# Mutating a nanobody against the UPF0235 protein H2LOC_003170

The surface that this nanobody covered on its target, the UPF0235 protein H2LOC_003170 from Methylocystaceae, combined strand residues, a helical face near the C-terminus and the adjoining loops. All structures and binding effects described here were computed, and however believable, they were never measured.

Target sequence: MAEPQAAWIAESDGVALWLRLTPKGGRDALEGVEQLSDGRSVVKARVRAAPEDGRANAALVELVAKALDTSKSAVSVVGGHTSRVKKLFIAGDAARIVKALAARLTPENH

Starting nanobody: QVQLVESGGGLVQAGGSLRLSCAASGSIFNILLQGWYRQAPGKQRELVAAIDQSGLLVYADSVKGRFTLSRDNAKNTVYLQMNSLKPEDTAVYYCNVLKLGTYWGQGTQVTVSS

A model of the two together, with the target as the first chain:
């Protein structure tokens, strides 16, 4: 049975989130769900910050915290520190976090 | 790629109940979120209820305790049981799927009379 290829997993005390990060990307933005060549689903992200000295990771944490309306201290990089594919953990109420993710990833034509 | 078929809307008096269903077919592997949005005239489309691939249920604050979302995984169908309906629940209700993009049903009208 094939395992689900999910961009996030809700847990009892937060949400694990996988992203593909483009540093020096010209803007700080979350750009939707994409599928990697190995079949994994991730949220595409870019930041202006350079990759050196953890700057891109710190900018990603700030971007995600702002997008999900939570504090930076609730968002941590828990995998992929030196990889373009990052695993973040967002501490808090998982239902609220998933609602915020849905709002950011479901385009509304207004 | 994903086809959504909605049913169950209609006219009901305040305090009444309705049950919506939405069957998904086509390329339904890797759904991240499946559920219902609604849009009343002159308002933005808003999330009502959804279930993610982990089974987490999320609800709009205005419907918590009154609406219940469930999913039949074998049929890839979600059901929205709407109890204690109020006139402010009047809207077109859209089934929605998020995977590598977003997919919408045609909409089903729910009208709650006082």
């Amino acid at each position: 049975m094939a395992e689900p290829q999910a961009a996030w997993i809700a847990e009892s005390d937060g949400v694990a989130l996988w992203l593909r990060l483009t540093p020096k990307g010209g803007r700080d933005a979350l750009e939707g769900v994409e599928q990697l060549s190995d079949g994994r689903s991730v949220v595409k992200a870019r930041v202006r910050a350079a990759p050196e000295d953890g700057r891109a990771n710190a900018a990603l944490v700030e971007l995600v915290a702002k997008a999900l309306d939570t504090s930076k201290s609730a968002v941590s990089v828990v995998g992929g520190h030196t990889s373009r594919v990052k695993k973040l953990f967002i501490a808090g109420d998982a239902a609220r976090i998933v609602k915020a993710l849905a709002a950011r990833l479901t385009p509304e034509n207004h | 790629q994903v086809q959504l078929v909605e049913s169950g809307g209609g006219l009901v008096q305040a305090g009444g109940s309705l049950r919506l269903s939405c069957a998904a077919s086509g390329s339904i592997f890797n759904i991240l979120l499946q559920g219902w949005y609604r849009q009343a005239p002159g308002k933005q489309r808003e999330l009502v209820a959804a279930i993610d691939q982990s089974g987490l249920l999320v609800y709009a604050d205005s419907v918590k305790g009154r609406f219940t979302l469930s999913r039949d995984n074998a049929k890839n169908t979600v059901y929205l049981q709407m109890n204690s309906l109020k006139p402010e629940d009047t809207a077109v209700y859209y089934c929605n799927v998020l995977k590598l993009g977003t997919y919408w049903g045609q909409g089903t009208q729910v009208t709650v009379s006082s």

Residues are numbered sequentially along each chain, without an antibody numbering scheme. Each variant added a mutation to the incumbent, the best design up to that point, and was compared with it.

## 1. Position 32 to tyrosine

The first variant had tyrosine in place of Leu32, a CDR1 residue that lay against the target's Ala7 and Trp8. It was a poorer predicted binder than the starting design. The tyrosine reached target residues Ala6, Trp8, Val33 and Ser41, hydrogen-bonding to the serine, but left Ala7. A wider reach did not help, perhaps because the rigid ring fitted less comfortably than leucine.

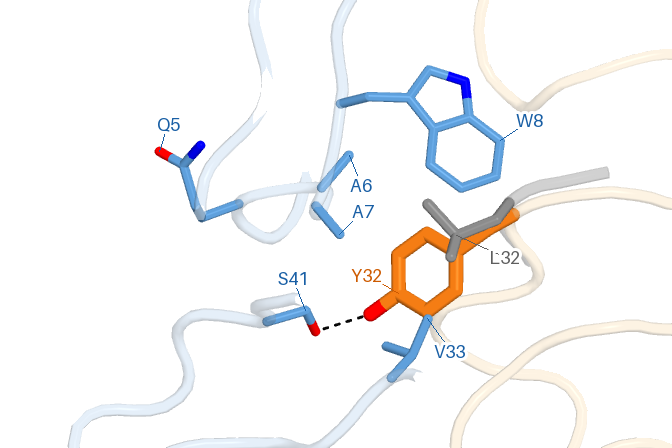
Tyrosine in place of Leu32, with the old side chain gray, the new one orange and target residues, including Trp8, Val33 and Ser41, blue. Each close-up shows one of several predicted models, with close polar atoms joined by dashes; the text counts only contacts that most of the models share.

## 2. Position 30 to serine

Serine in place of Asn30 shortened a CDR1 side chain that only grazed the target's Pro4, Gln5 and Gln35. Predicted binding was essentially unchanged, and the incumbent stayed. The serine still brushed Pro4, and the nanobody's Phe29 settled against that proline. Position 30 seemed too peripheral to matter much.

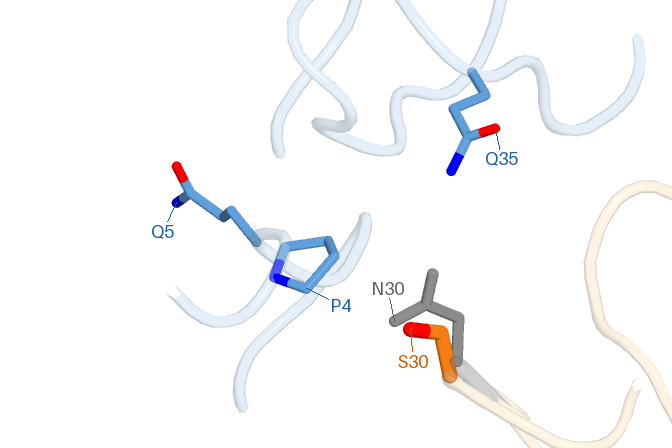
Serine in place of Asn30, near the target's Pro4, Gln5 and Gln35.

## 3. Position 52 to arginine

In CDR2, Asp52 rested against the target's Trp8 and hydrogen-bonded to it. With arginine in place of Asp52, predicted binding was far weaker, and no reliable complex emerged. A carboxylate can accept a hydrogen bond from tryptophan's ring NH, whereas arginine's long, positive side chain is a donor and probably could not take over that role.

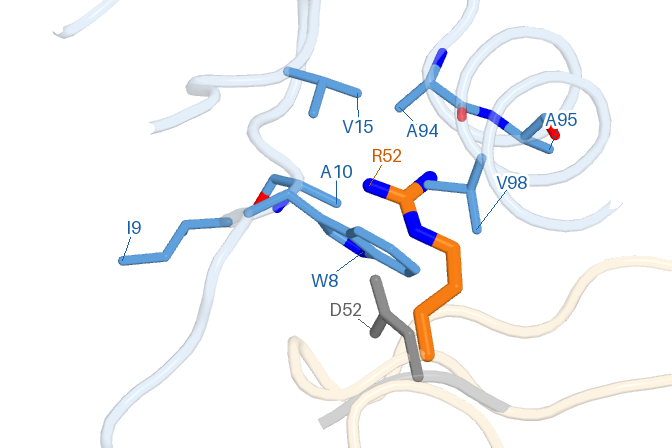
Arginine in place of Asp52, overlaid on the incumbent's pose near the target's Trp8, Ala10 and Val98.

## 4. Position 56 to asparagine

Asparagine in place of Leu56 altered a CDR2 residue that bridged the target's strand at Ala10 and its helix at Ala94, Ala95 and Val98. The variant scored far below the incumbent, and its placement on the target was uncertain. Those nonpolar side chains offer an amide no hydrogen-bond partners, so burying one there was probably costly.

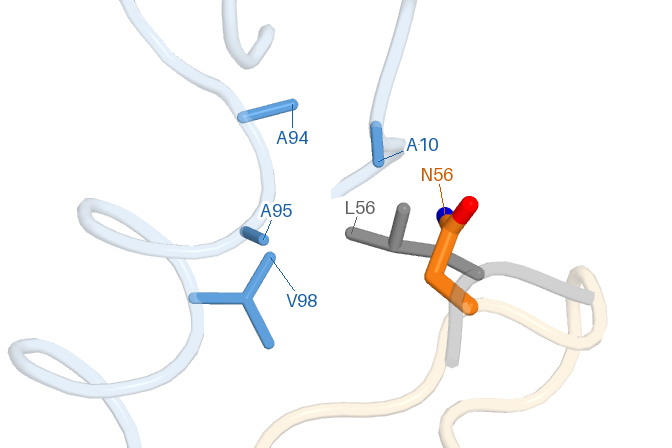
Asparagine in place of Leu56, with the target's Ala10, Ala94, Ala95 and Val98.

## 5. Position 52 to valine

Valine in place of Asp52 put a compact hydrocarbon where the carboxylate had bonded to the target's Trp8. This variant underperformed badly in silico and had no dependable pose. Valine can pack against a ring but cannot hydrogen-bond through its side chain, which suggested that packing alone was insufficient here.

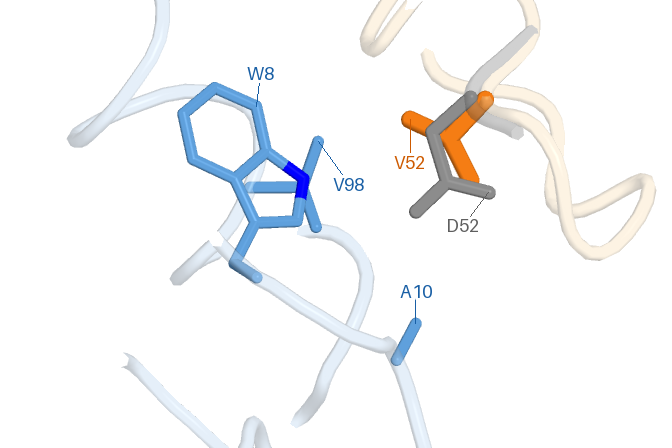
Valine in place of Asp52, beside the target's Trp8, Ala10 and Val98.

## 6. Position 53 to histidine

Gln53, in CDR2, touched the target's Ala6 and hydrogen-bonded to the backbone of its Trp8. Histidine in place of Gln53 gave a better predicted binder, which became the incumbent. The histidine kept both interactions and also packed against Trp8. That packing may have helped, as may a side chain with less flexibility to lose on binding.

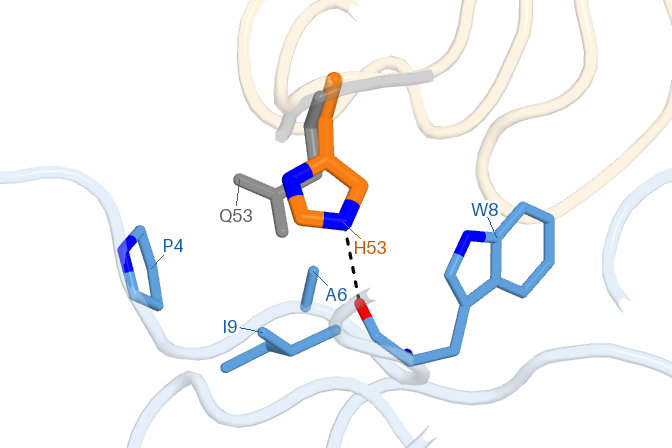
Histidine in place of Gln53, with the target's Ala6, Trp8 and Ile9.

## 7. Position 52 to serine

On the His53 background, serine in place of Asp52 offered a hydroxyl where the acid had met the target's Trp8. Predicted binding was much weaker, with no trustworthy model of the complex. As arginine and valine had also fared badly, the site probably needed aspartate's particular reach and charge, beyond mere polarity or small size.

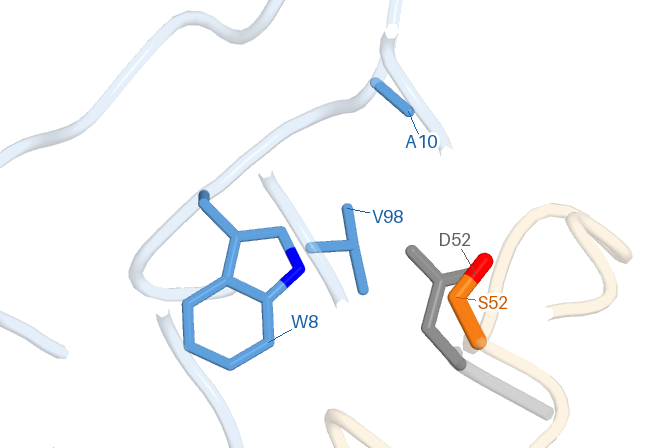
Serine in place of Asp52, near the target's Trp8, Ala10 and Val98.

## 8. Position 59 to phenylalanine

Phenylalanine in place of Tyr59 removed the hydroxyl from a CDR2 residue whose backbone hydrogen-bonded to the target's Lys99. The variant scored level with the incumbent and was not adopted. The bond persisted, as expected of an interaction made by the main chain.

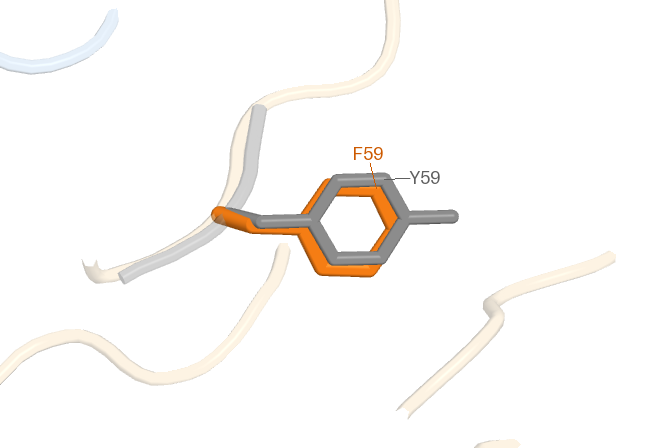
Phenylalanine in place of Tyr59, with no target residue near enough to be shown.

## 9. Position 32 to threonine

In the incumbent, Leu32 nestled among the target's Ala6, Ala7, Trp8 and Val33. Threonine in place of Leu32 made a far poorer predicted binder. It stayed against Ala7 and Trp8 and hydrogen-bonded to the Ala7 backbone, but gave up Ala6 and Val33. Other contacts shifted too: the nanobody's His53 lost its bond to the target's Trp8 backbone, although new bonds formed elsewhere. Taken with tyrosine, this suggested that leucine's nonpolar shape mattered more than an added hydrogen bond.

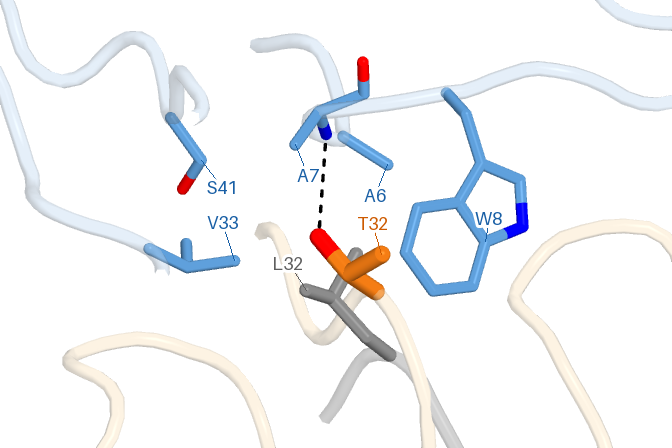
Threonine in place of Leu32, with the target's Ala6, Ala7, Trp8 and Val33.

## 10. Position 53 to isoleucine

Isoleucine in place of His53 replaced the ring that lay against the target's Ala6 and Trp8 and bonded to the Trp8 backbone. The two designs performed about equally in silico, so histidine remained. Isoleucine retained only the Ala6 contact, but the nanobody's Ser54 and Leu56 now met the target's Ala10, with Ser54 hydrogen-bonding to its backbone. These gains may have compensated, making histidine's Trp8 contacts replaceable.

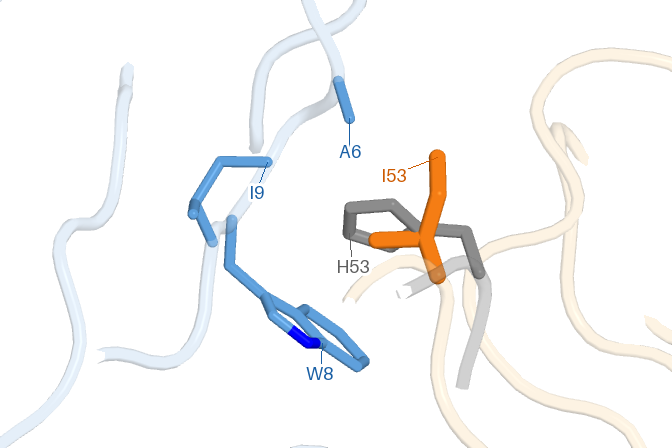
Isoleucine in place of His53, beside the target's Ala6, Trp8 and Ile9.

## 11. Position 57 to proline

Leu57, in CDR2, made only glancing contact with the target's Ala95. Proline in place of Leu57 left predicted binding about where it was, and the mutation was not kept. Proline was similarly distant from Ala95, while the nanobody's Val58 picked up the target's Lys99. The backbone here apparently tolerated proline's constraint.

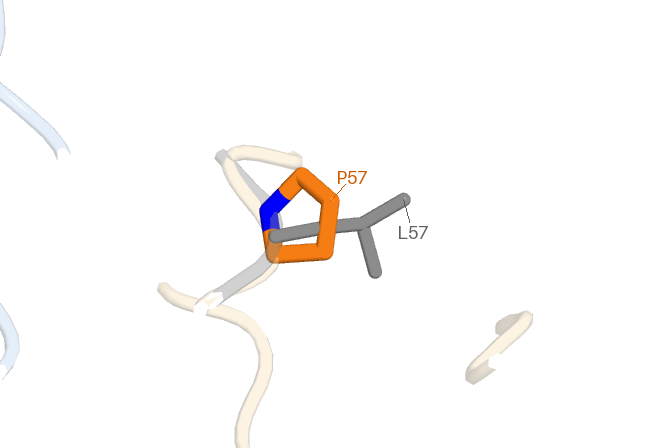
Proline in place of Leu57, with no target residue within drawing range.

## 12. Position 33 to glutamine

Glutamine in place of Leu33 changed a CDR1 residue that touched both the target's strand residue Trp8 and its helix residue Ala102. The variant fell far below the incumbent in predicted binding and could not be positioned with confidence. A polar amide was probably a poor filler for this nonpolar junction.

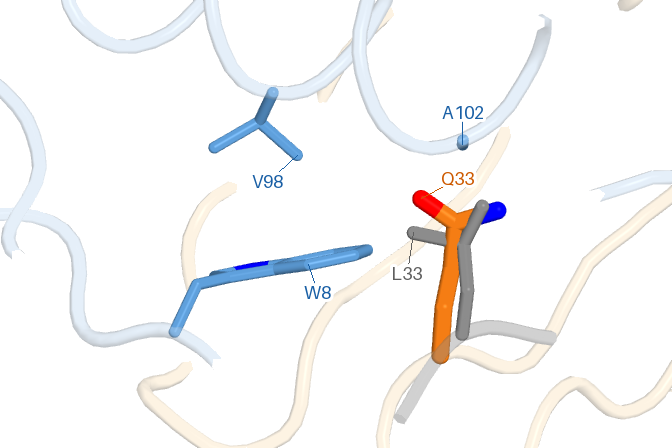
Glutamine in place of Leu33, with the target's Trp8, Val98 and Ala102.

## 13. Position 100 to alanine

Leu100, in CDR3, lay along the target strand comprising Val33, Glu34 and Gln35. With alanine in place of Leu100, the variant outperformed the incumbent in silico and succeeded it. Alanine still touched Glu34 and Gln35 but no longer Val33. The contacts alone did not explain the gain; possibly a bulky hydrocarbon had sat awkwardly beside those polar residues.

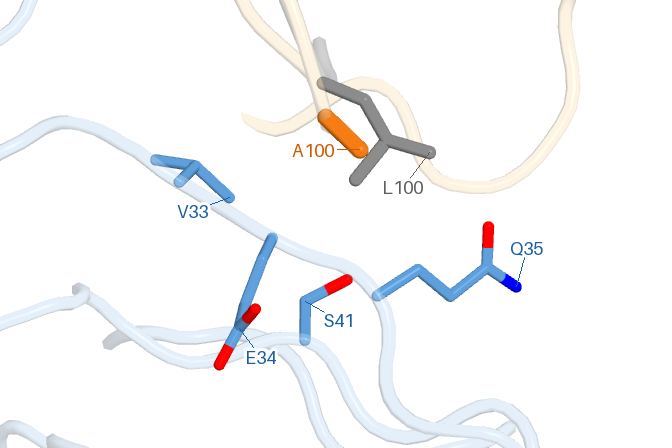
Alanine in place of Leu100, next to the target's Val33, Glu34 and Gln35.

## 14. Position 98 to phenylalanine

With His53 and Ala100 carried forward, phenylalanine in place of Leu98 enlarged a CDR3 residue that contacted the target's Trp8 and Leu105. Predicted binding was weaker. The ring kept Leu105 but exchanged Trp8 for the target's Val33, suggesting that a flat aromatic group could not reproduce leucine's fit against the tryptophan.

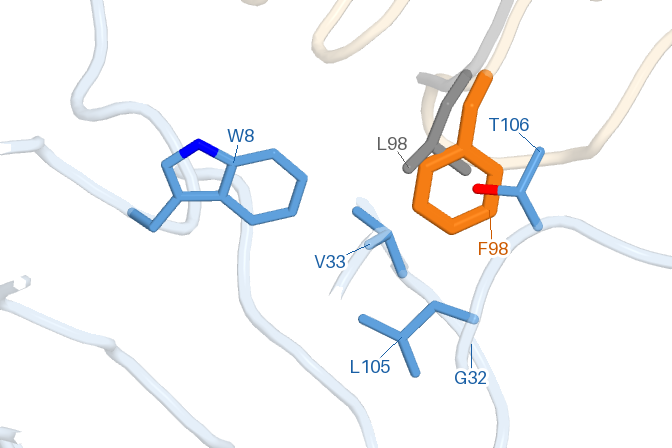
Phenylalanine in place of Leu98, with the target's Trp8, Val33 and Leu105.

## 15. Position 98 to tyrosine

Tyrosine in place of Leu98 brought a hydroxyl-bearing ring to the same site against the target's Trp8 and Leu105. It scored below the incumbent. The tyrosine packed against target residues Val33, Leu105 and Thr106 and hydrogen-bonded to the Val33 backbone, yet both it and the nanobody's Asp52 lacked packing with Trp8. Losing Trp8 contact was common to both aromatic variants and was the likely cost.

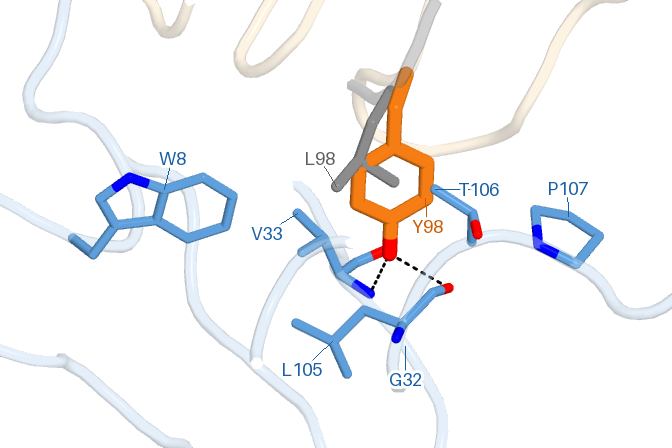
Tyrosine in place of Leu98, near the target's Trp8, Val33, Leu105 and Thr106.

## 16. Position 58 to aspartate

Val58, in CDR2, sat on the target's helix at Ala95 and Val98. Aspartate in place of Val58 produced a much poorer predicted binder, with no convincing pose. Although the target's Lys99 was nearby, pressing a charge against nonpolar side chains probably cost more than any attraction could repay.

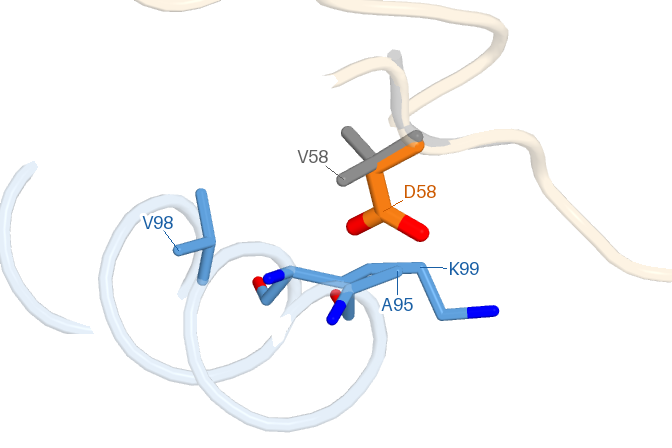
Aspartate in place of Val58, overlaid on the incumbent's pose beside the target's Ala95, Val98 and Lys99.

## The resulting design

The best design had histidine in place of Gln53 and alanine in place of Leu100. It was a far better predicted binder than the starting nanobody, and its interface was modelled with confidence.

Final nanobody: QVQLVESGGGLVQAGGSLRLSCAASGSIFNILLQGWYRQAPGKQRELVAAIDHSGLLVYADSVKGRFTLSRDNAKNTVYLQMNSLKPEDTAVYYCNVLKAGTYWGQGTQVTVSS

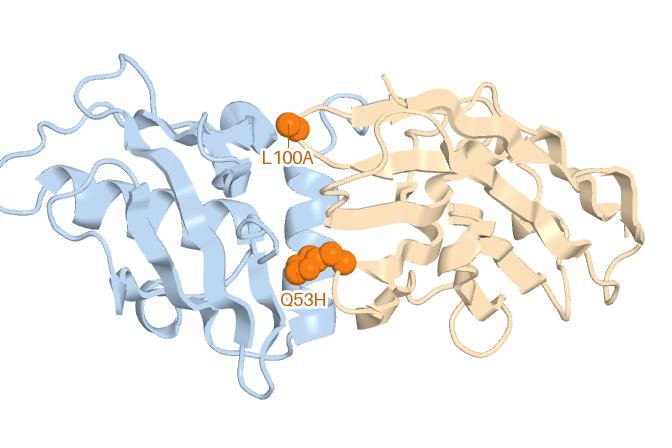
The whole final complex, with the target pale blue, the nanobody pale orange and the mutated His53 and Ala100 side chains as orange spheres.

## What the predictions favored

The predictions favored a close, largely nonpolar fit around the target's Trp8 and along its helix. On the nanobody, that meant leucines at 32, 33 and 98 against the tryptophan, Leu56 and Val58 on the helix, and Asp52 as the tryptophan's hydrogen-bond partner. Histidine or isoleucine suited position 53, and small alanine suited position 100, while 30, 57 and 59 tolerated the mutations tried. Framework contacts, including the salt bridge from Asp61 to the target's Lys99, were present in the final design but untested.

The changes to avoid, according to the predictions, were replacing Asp52, putting polar or charged side chains at 32, 33, 56 or 58, and introducing aromatic rings at 32 or 98, even when they added a hydrogen bond.